Mutations in a Nanobody Against a MobA/VirD2-like Nuclease Domain

The target is a MobA/VirD2-like nuclease domain-containing protein from Bacteroidales, and the binder is a nanobody. Residues are numbered sequentially along each chain, not by an antibody scheme.

Target sequence: MIAKIIKGSGFRGVINYILDPRKGAELIDSSGVRTDCISHIAQSFIDQTELNPRVSKVVGHISLSFSAQDSSKLSNEWMGQIAREYMEKMGIKDTQYIIRRHFDKEHPHVHIAFNRIDNNGKTISDRNDRSQK

Starting nanobody, the first baseline: QVQLQESGGGLVQPGGSLRLSCAASGSISDFLFIGWYRQPPGKQREWVATIFGLGTIKYADSVKGRFAISRDNAKNTVYLQMNDLKPEDTAVYYCNALDLDGESWGQGTQVTVSS

Backbone model:
């Protein structure tokens, strides 16, 4: 598994990228967001940023890539569980997120968008950000 | 990387039991997951069981109801209790874990089920 973390300032761009139907994407999980359409997902994230308007880099974006040799065991539930475990270990708790599986590459991979402004208006630390193999 | 050391393999008769252990050099509470794979003679390595850091447990269909994975966080050890063993359970069993620093594998322990 290889993990990459990117911070950003605009939810609409990252949500449109992650939810792009051309990537054969599947929604695995969500928390704290309306999921009836892409615009409502993005607006749910944007609304929570108002709890701490001083923070400019409010977007968390995680990419988790897996070996193609593991593809037979990598169900949506299995990858969803790894994504939730990863967020827990990175201190990404009590916040909004979505988890989407993409099929646009040979290697199984998921994308996570999360709000760096948590459900209590606190900023999620980036001190644990690092690459994984 | 964490180091993983398997033990508890051996020769057992069909219907018998074995308990495998995987000792980790670091805290297993830091793992995203830890579990077991096996490689039967002349076959590809196959997944057996996984325990996730938050406590979720998953089994391969071929071992459900016969095998039980557990952990002791104080000893940094994960166990595989294997009951009702069959000849097709003969394999080298590998401990496998993932933490934020990467994936780790043990050296393997041989399990042989023969009459």
């Amino acid at each position: 598994m290889i993990a990459k973390i990117i911070k950003g300032s605009g939810f609409r761009g990252v949500i449109n990228y992650i939810l792009d139907p051309r990537k054969g994407a599947e929604l695995i999980d969500s928390s704290g967001v309306r999921t009836d359409c892409i615009s409502h997902i993005a607006q749910s994230f944007i609304d929570q940023t108002e709890l701490n308007p001083r923070v400019s880099k409010v977007v968390g974006h995680i990419s988790l890539s897996f070996s193609a040799q593991d593809s037979s065991k990598l169900s949506n539930e299995w990858m969803g569980q790894i994504a939730r475990e990863y967020m827990e270990k990175m201190g990404i708790k009590d916040t909004q997120y979505i988890i989407r599986r993409h099929f646009d590459k040979e290697h199984p991979h998921v994308h996570i968008a999360f709000n760096r402004i948590d459900n209590n208006g606190k900023t999620i630390s980036d001190r644990n950000d690092r690459s994984q193999k | 990387q964490v180091q993983l050391q398997e033990s508890g393999g051996g020769l057992v008769q069909p219907g018998g039991s074995l308990r495998l252990s995987c000792a980790a050099s670091g805290s297993i509470s830091d793992f995203l997951f830890i579990g077991w794979y096996r490689q039967p003679p002349g076959k590809q390595r196959e997944w057996v069981a996984t325990i996730f850091g938050l406590g979720t447990i998953k089994y391969a269909d071929s071992v459900k109801g016969r095998f039980a994975i557990s952990r002791d966080n104080a000893k940094n050890t994960v166990y595989l209790q294997m009951n009702d063993l069959k000849p097709e359970d003969t394999a080298v069993y590998y401990c496998n874990a993932l933490d934020l620093d990467g994936e780790s594998w043990g050296q393997g322990t041989q399990v042989t089920v023969s009459s």

All structures and binding changes described here are computed by a structure prediction model, and none has been measured in the lab.

The first mutant carries L54F in CDR2. In the baseline, the binder's Leu54 makes a backbone hydrogen bond to the target's Glu85, and its side chain rests against Glu85 and Glu88. The mutant scores below the baseline, which is kept. The model gives no dependable placement for Phe54, so its contacts cannot be read. Phe is bulkier than Leu, and the extra size may be hard to accommodate here.

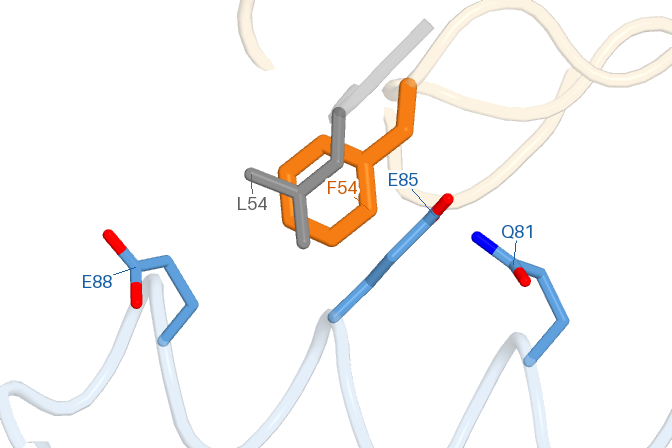
Close-up of L54F, with the old side chain in gray, the new one in orange and the target's Gln81, Glu85 and Glu88 in blue. In every panel, a dashed line is a polar contact in that particular model; the discussion ignores those that don't recur across predictions.

The next mutant has F33V in CDR1. The binder's Phe33 sits against the target's Trp78 and Ile82, an aromatic and an aliphatic neighbor. The mutation is predicted to diminish binding by a large margin, so the baseline is unchanged. Val33 has no reliable modelled position. It is still hydrophobic but much smaller and lacks a ring, so it probably covers Trp78 and Ile82 less well.

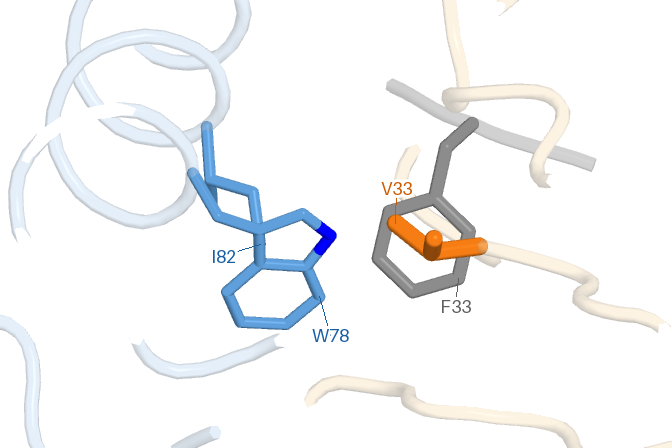
Close-up of F33V beside the target's Trp78 and Ile82.

D30F also lies in CDR1. The binder's Asp30 is at the edge of the interface, making only slight contact with the target's Lys89. With Phe in its place, the mutant scores below the baseline, which stays as it is. The new side chain's position is uncertain. One plausible reason is electrostatic: Asp carries a negative charge that suits a nearby lysine, and Phe does not.

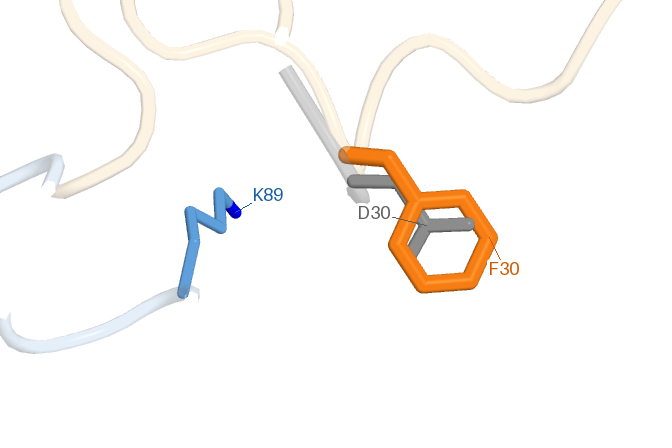
Close-up of D30F near the target's Lys89.

In CDR3, the mutation is L100V. The binder's Leu100 packs among the target's Tyr86, Lys89 and Met90. Binding is predicted to weaken, and the baseline is retained. No trustworthy contacts can be assigned to Val100. Both residues are hydrophobic, so a change in polarity is not the issue; Val is smaller and differently shaped, and may fill the space less completely.

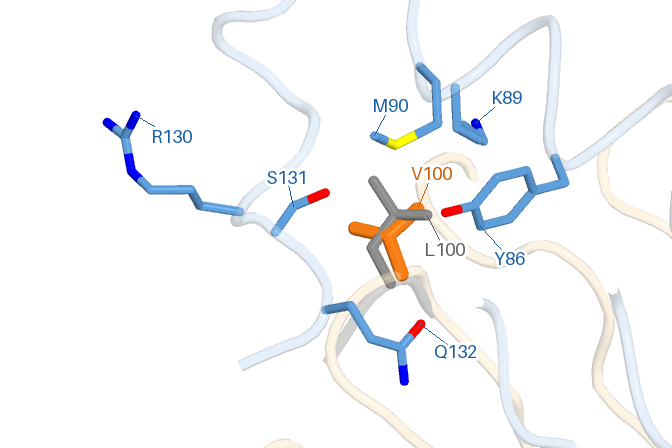
Close-up of L100V with the target's Tyr86, Lys89, Met90, Arg130, Ser131 and Gln132.

F52N replaces an aromatic side chain in CDR2 with a small polar one. The binder's Phe52 covers the target's Trp78, Gln81 and Glu85. This mutant scores far below the baseline, which is not replaced. The model does not place Asn52 with any certainty. The likely cost is the loss of a broad hydrophobic surface against Trp78, which a short amide side chain cannot supply.

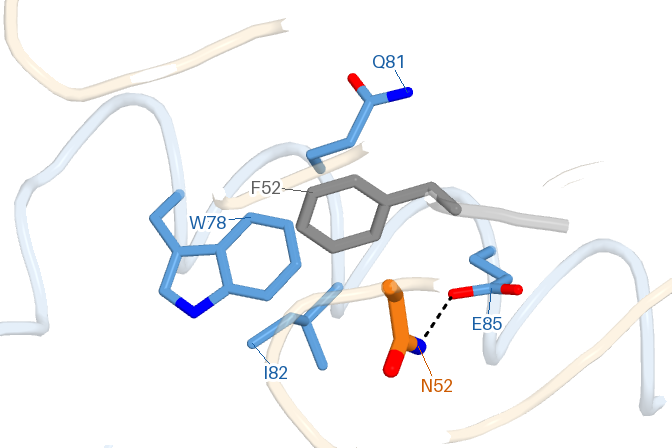
Close-up of F52N with the target's Trp78, Gln81, Ile82 and Glu85.

F33Y returns to CDR1 position 33, where the baseline's Phe touches the target's Trp78 and Ile82. Tyr keeps the ring and adds a hydroxyl group. The score is essentially level with the baseline, so the mutation is not carried forward. Tyr33 is modelled with the same two packing contacts plus a hydrogen bond to the target's Lys73. In this background, the added bond brings no clear predicted gain.

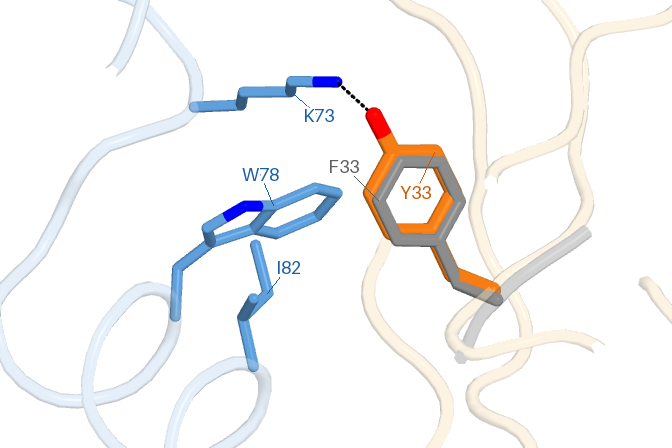
Close-up of F33Y with the target's Lys73, Trp78 and Ile82.

L100I revisits the CDR3 leucine that packs on the target's Tyr86, Lys89 and Met90. The mutant is predicted to bind less well than the baseline, which remains in place. Ile100 is not confidently positioned. Ile and Leu are isomers, equal in size and both hydrophobic, so the difference probably lies in shape: Ile branches closer to the backbone.

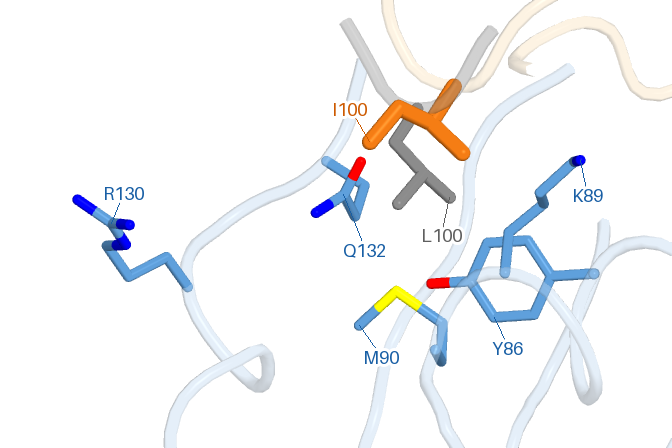
Close-up of L100I with the target's Tyr86, Lys89, Met90, Arg130 and Gln132.

D30Y puts a different aromatic residue at the CDR1 position where the binder's Asp30 lightly touches the target's Lys89. The result falls below the baseline, and Asp30 is kept. Tyr30 has no well-defined contacts in the model. As with Phe, the mutation removes a negative charge near a lysine; Tyr's hydroxyl does not appear to make up for it.

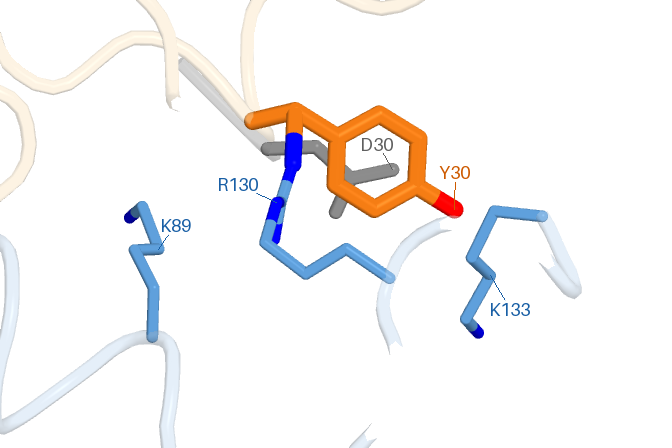
Close-up of D30Y with the target's Lys89, Arg130 and Lys133.

L100F tests a larger hydrophobic residue in CDR3, again replacing the leucine that contacts the target's Tyr86, Lys89 and Met90. Predicted binding declines, and the baseline does not change. The placement of Phe100 is too uncertain to interpret. Its ring is bulkier than Leu's side chain, so it may not fit the same space.

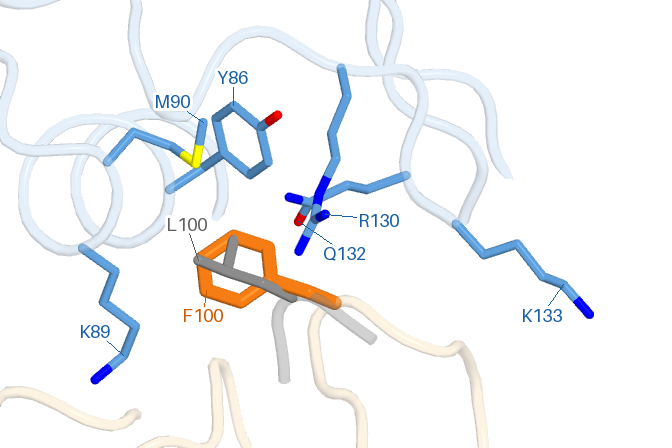
Close-up of L100F with the target's Tyr86, Lys89, Met90, Arg130, Gln132 and Lys133.

D101W is next door in CDR3. The binder's Asp101 has only marginal contact with the target's Gln132. The mutant scores about the same as the baseline, so Asp101 stays. Trp101 is modelled against the target's Ser131. Ser is small and polar and offers little to a large aromatic ring, which may be why the new contact yields no visible benefit.

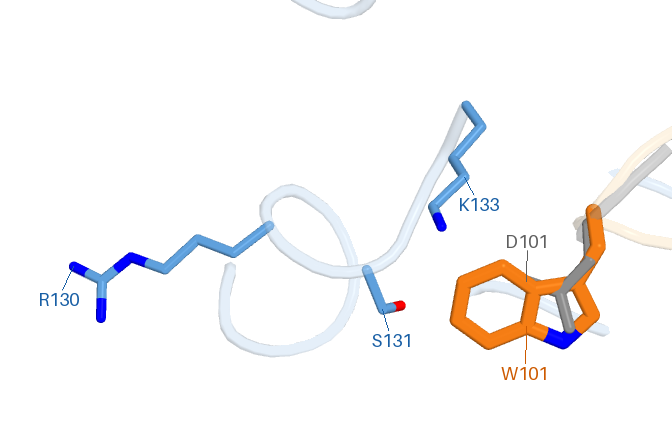
Close-up of D101W with the target's Arg130, Ser131 and Lys133.

L98Q exchanges a hydrophobic CDR3 residue for a polar one. The binder's Leu98 packs on the target's Met1. The mutation is predicted to boost binding, and the mutant becomes the new baseline. Gln98 still packs on Met1, and its side chain also hydrogen-bonds to that residue's backbone, something Leu cannot do. Elsewhere in the model, the binder's Leu32 gains contact with the target's Ile82, and its Tyr37 forms a hydrogen bond to the target's Asp70. The improvement cannot be divided among these changes.

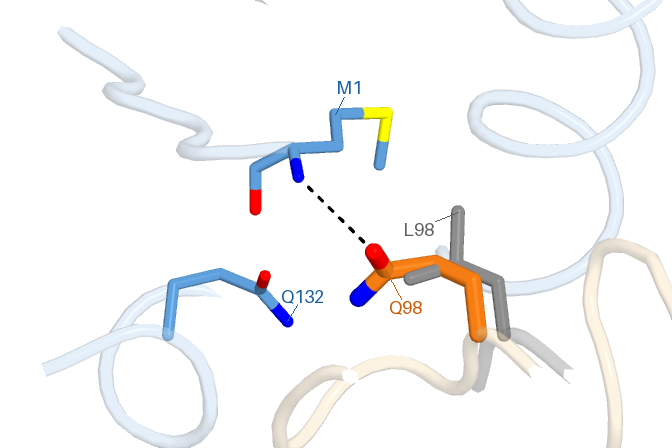
Close-up of L98Q with the target's Met1 and Gln132.

T50I, in CDR2, is made on the baseline carrying Gln98. The binder's Thr50 packs on the target's Trp78. The mutant scores far below the baseline, and Thr50 is retained. Ile50 cannot be placed reliably, so the contacts do not explain the size of the drop. Ile is larger than Thr and has no hydroxyl, and either difference could matter beside Trp78.

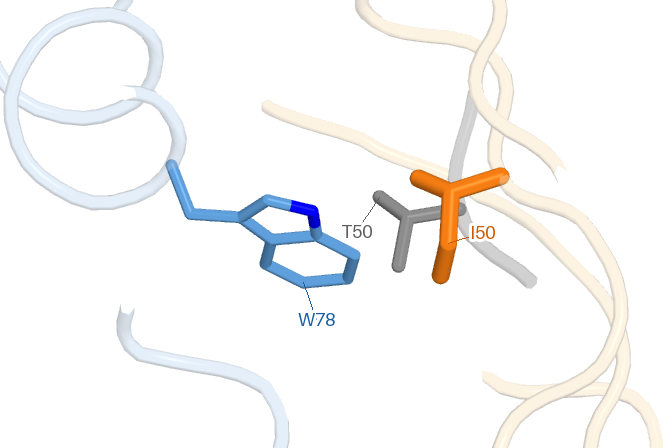
Close-up of T50I beside the target's Trp78.

F33Y now appears on the baseline with Gln98. As before, the binder's Phe33 packs on the target's Trp78 and Ile82. This time the mutant scores above the baseline and replaces it. Tyr33 keeps both packing contacts and hydrogen-bonds to the target's Lys73, the same contacts modelled when the mutation made no clear difference. The contacts at this position therefore do not explain why the outcome changed; the altered background may contribute.

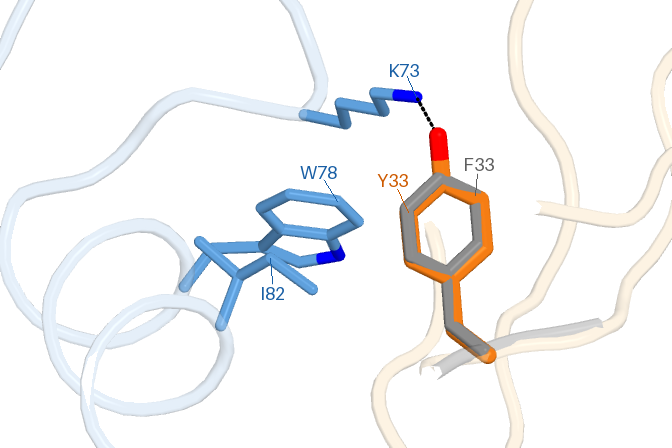
Close-up of F33Y on the Gln98 background, with the target's Lys73, Trp78 and Ile82.

K58F, in CDR2, replaces a charged side chain with an aromatic one. In the starting design, the binder's Lys58 forms a salt bridge with the target's Glu77; in the present baseline, it is modelled against Trp78 instead. The mutant is predicted to improve binding and becomes the baseline. Phe58 touches the target's Glu77, Trp78 and Gln81, while the binder's Trp47 loses its contact with Trp78. The likely advantage is a wider hydrophobic surface beside Trp78.

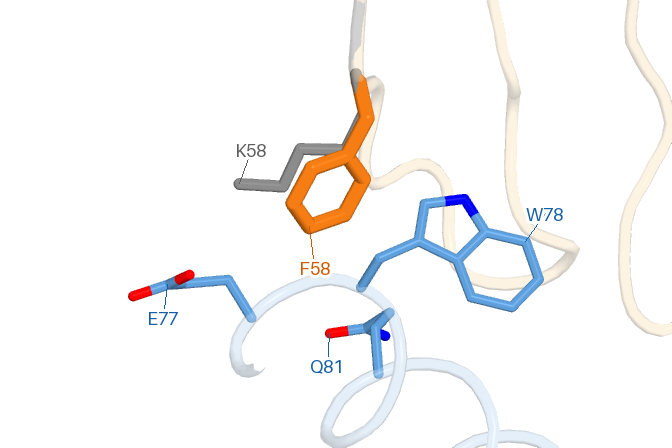
Close-up of K58F with the target's Glu77, Trp78 and Gln81.

F58G removes the side chain at that same position, where the baseline's Phe covers the target's Glu77, Trp78 and Gln81. Predicted binding drops sharply, and Phe58 stays. Gly58 keeps no steady contact with the target. The binder's Thr50 also loses a hydrogen bond to Trp78, and the binder's Glu103 comes near the target's Asp70, placing two negative charges close together. Loss of the aromatic surface is the simplest explanation, though these other shifts may add to it.

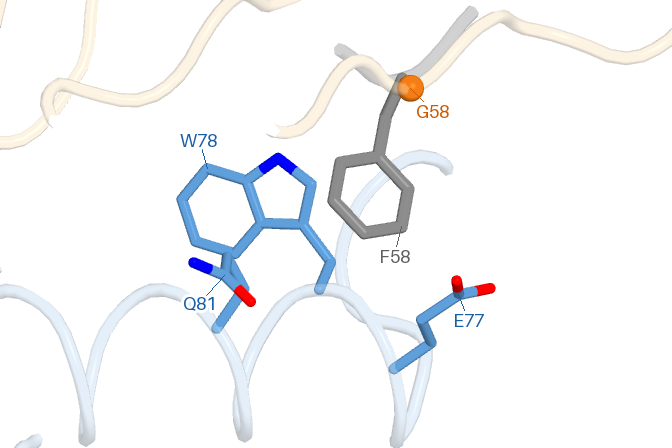
Close-up of F58G with the target's Glu77, Trp78 and Gln81.

L54G strips the side chain from CDR2 position 54. The binder's Leu54 has a backbone hydrogen bond to the target's Glu85 and packs on Glu85 and Glu88. The score barely differs from the baseline's, so Leu54 is kept. Gly54 retains the backbone bond but not the packing, and the neighboring Gly53 loses its own backbone bond to Glu85. Leu's side chain apparently contributes little here, perhaps because its neighbors are charged.

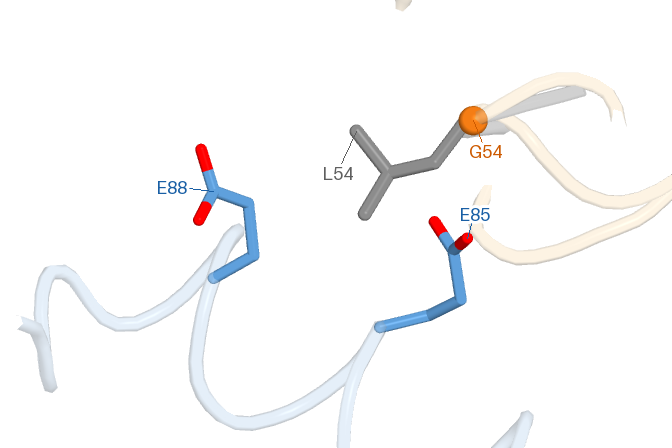
Close-up of L54G with the target's Glu85 and Glu88.

Y33D places a negative charge in CDR1. The baseline's Tyr33 hydrogen-bonds to the target's Lys73 and packs on Trp78 and Ile82. The mutant scores far below the baseline, which is unchanged. Asp33 has no dependable modelled position. Although its charge is opposite to that of Lys73, it has no ring to pack on Trp78 and Ile82, and that loss probably dominates.

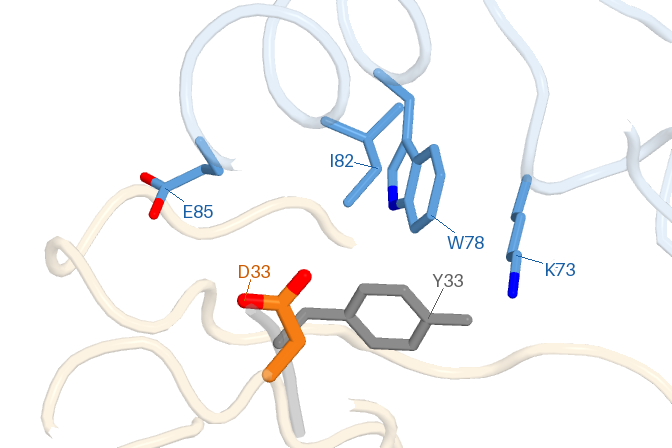
Close-up of Y33D, laid onto the earlier design's pose, with the target's Lys73, Trp78, Ile82 and Glu85.

F52L keeps CDR2 position 52 hydrophobic but removes the ring. The binder's Phe52 touches the target's Trp78, Gln81, Ile82 and Glu85. The mutation is predicted to diminish binding greatly, and Phe52 remains. Leu52 reaches only Gln81 and Ile82. Nearby, the binder's Leu32 loses contact with Ile82, and hydrogen bonds from Tyr33 to Lys73 and from Thr50 to Trp78 disappear. The smaller, non-aromatic side chain probably cannot cover Trp78 as Phe does.

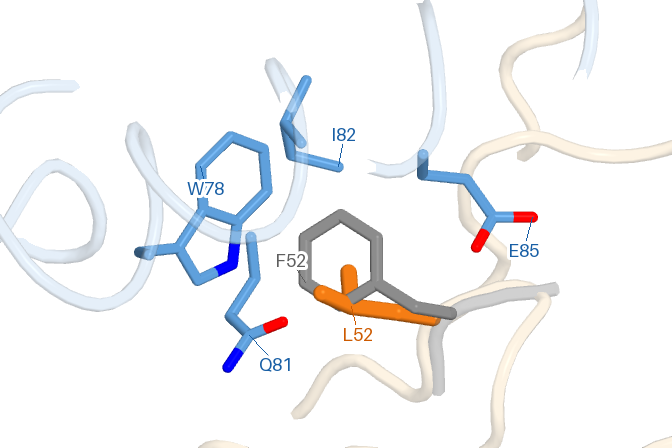
Close-up of F52L with the target's Trp78, Gln81, Ile82 and Glu85.

The best design overall is the starting nanobody with F33Y/K58F/L98Q, and it scores far above the start.

Final nanobody: QVQLQESGGGLVQPGGSLRLSCAASGSISDFLYIGWYRQPPGKQREWVATIFGLGTIFYADSVKGRFAISRDNAKNTVYLQMNDLKPEDTAVYYCNAQDLDGESWGQGTQVTVSS

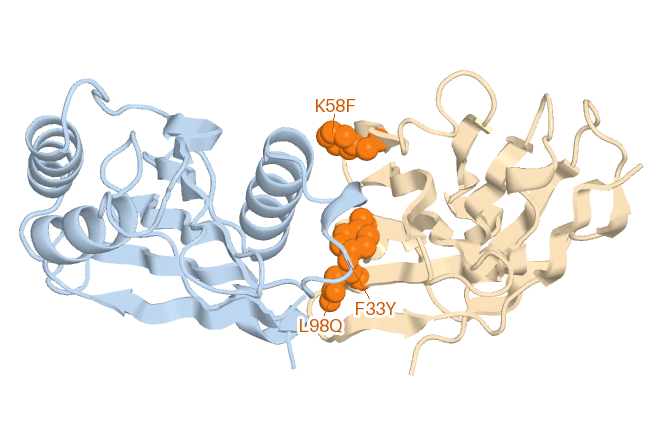
The whole final complex, with the target in pale blue, the binder in pale orange and the side chains that differ from the start as orange spheres.

What this target wants from a binder, as far as the predictions show, is an aromatic surface around its Trp78. They favor Phe at binder position 52, where both Asn and Leu fare much worse. At position 33 they favor an aromatic ring: Tyr matches Phe in one background and surpasses it in another, while Val and Asp are strongly disfavored. Position 58 also favors Phe, over Lys and far more over Gly. Thr suits position 50, and Ile is a poor substitute.

At the other end of the interface, position 100 favors Leu specifically, since Val, Ile and Phe all score lower beside Tyr86, Lys89 and Met90. Gln is preferred to Leu at position 98, where it can both pack on Met1 and hydrogen-bond to its backbone, though other contacts shift along with it. Asp is the better choice at position 30, near Lys89, than Phe or Tyr.

Some positions are more forgiving. Position 54 accepts Leu or Gly but not the bulkier Phe, and position 101 shows little preference between Asp and Trp. The predictions advise against shrinking the aromatic residues facing Trp78, adding bulk at position 54, or assuming that one hydrophobic residue can stand in for another.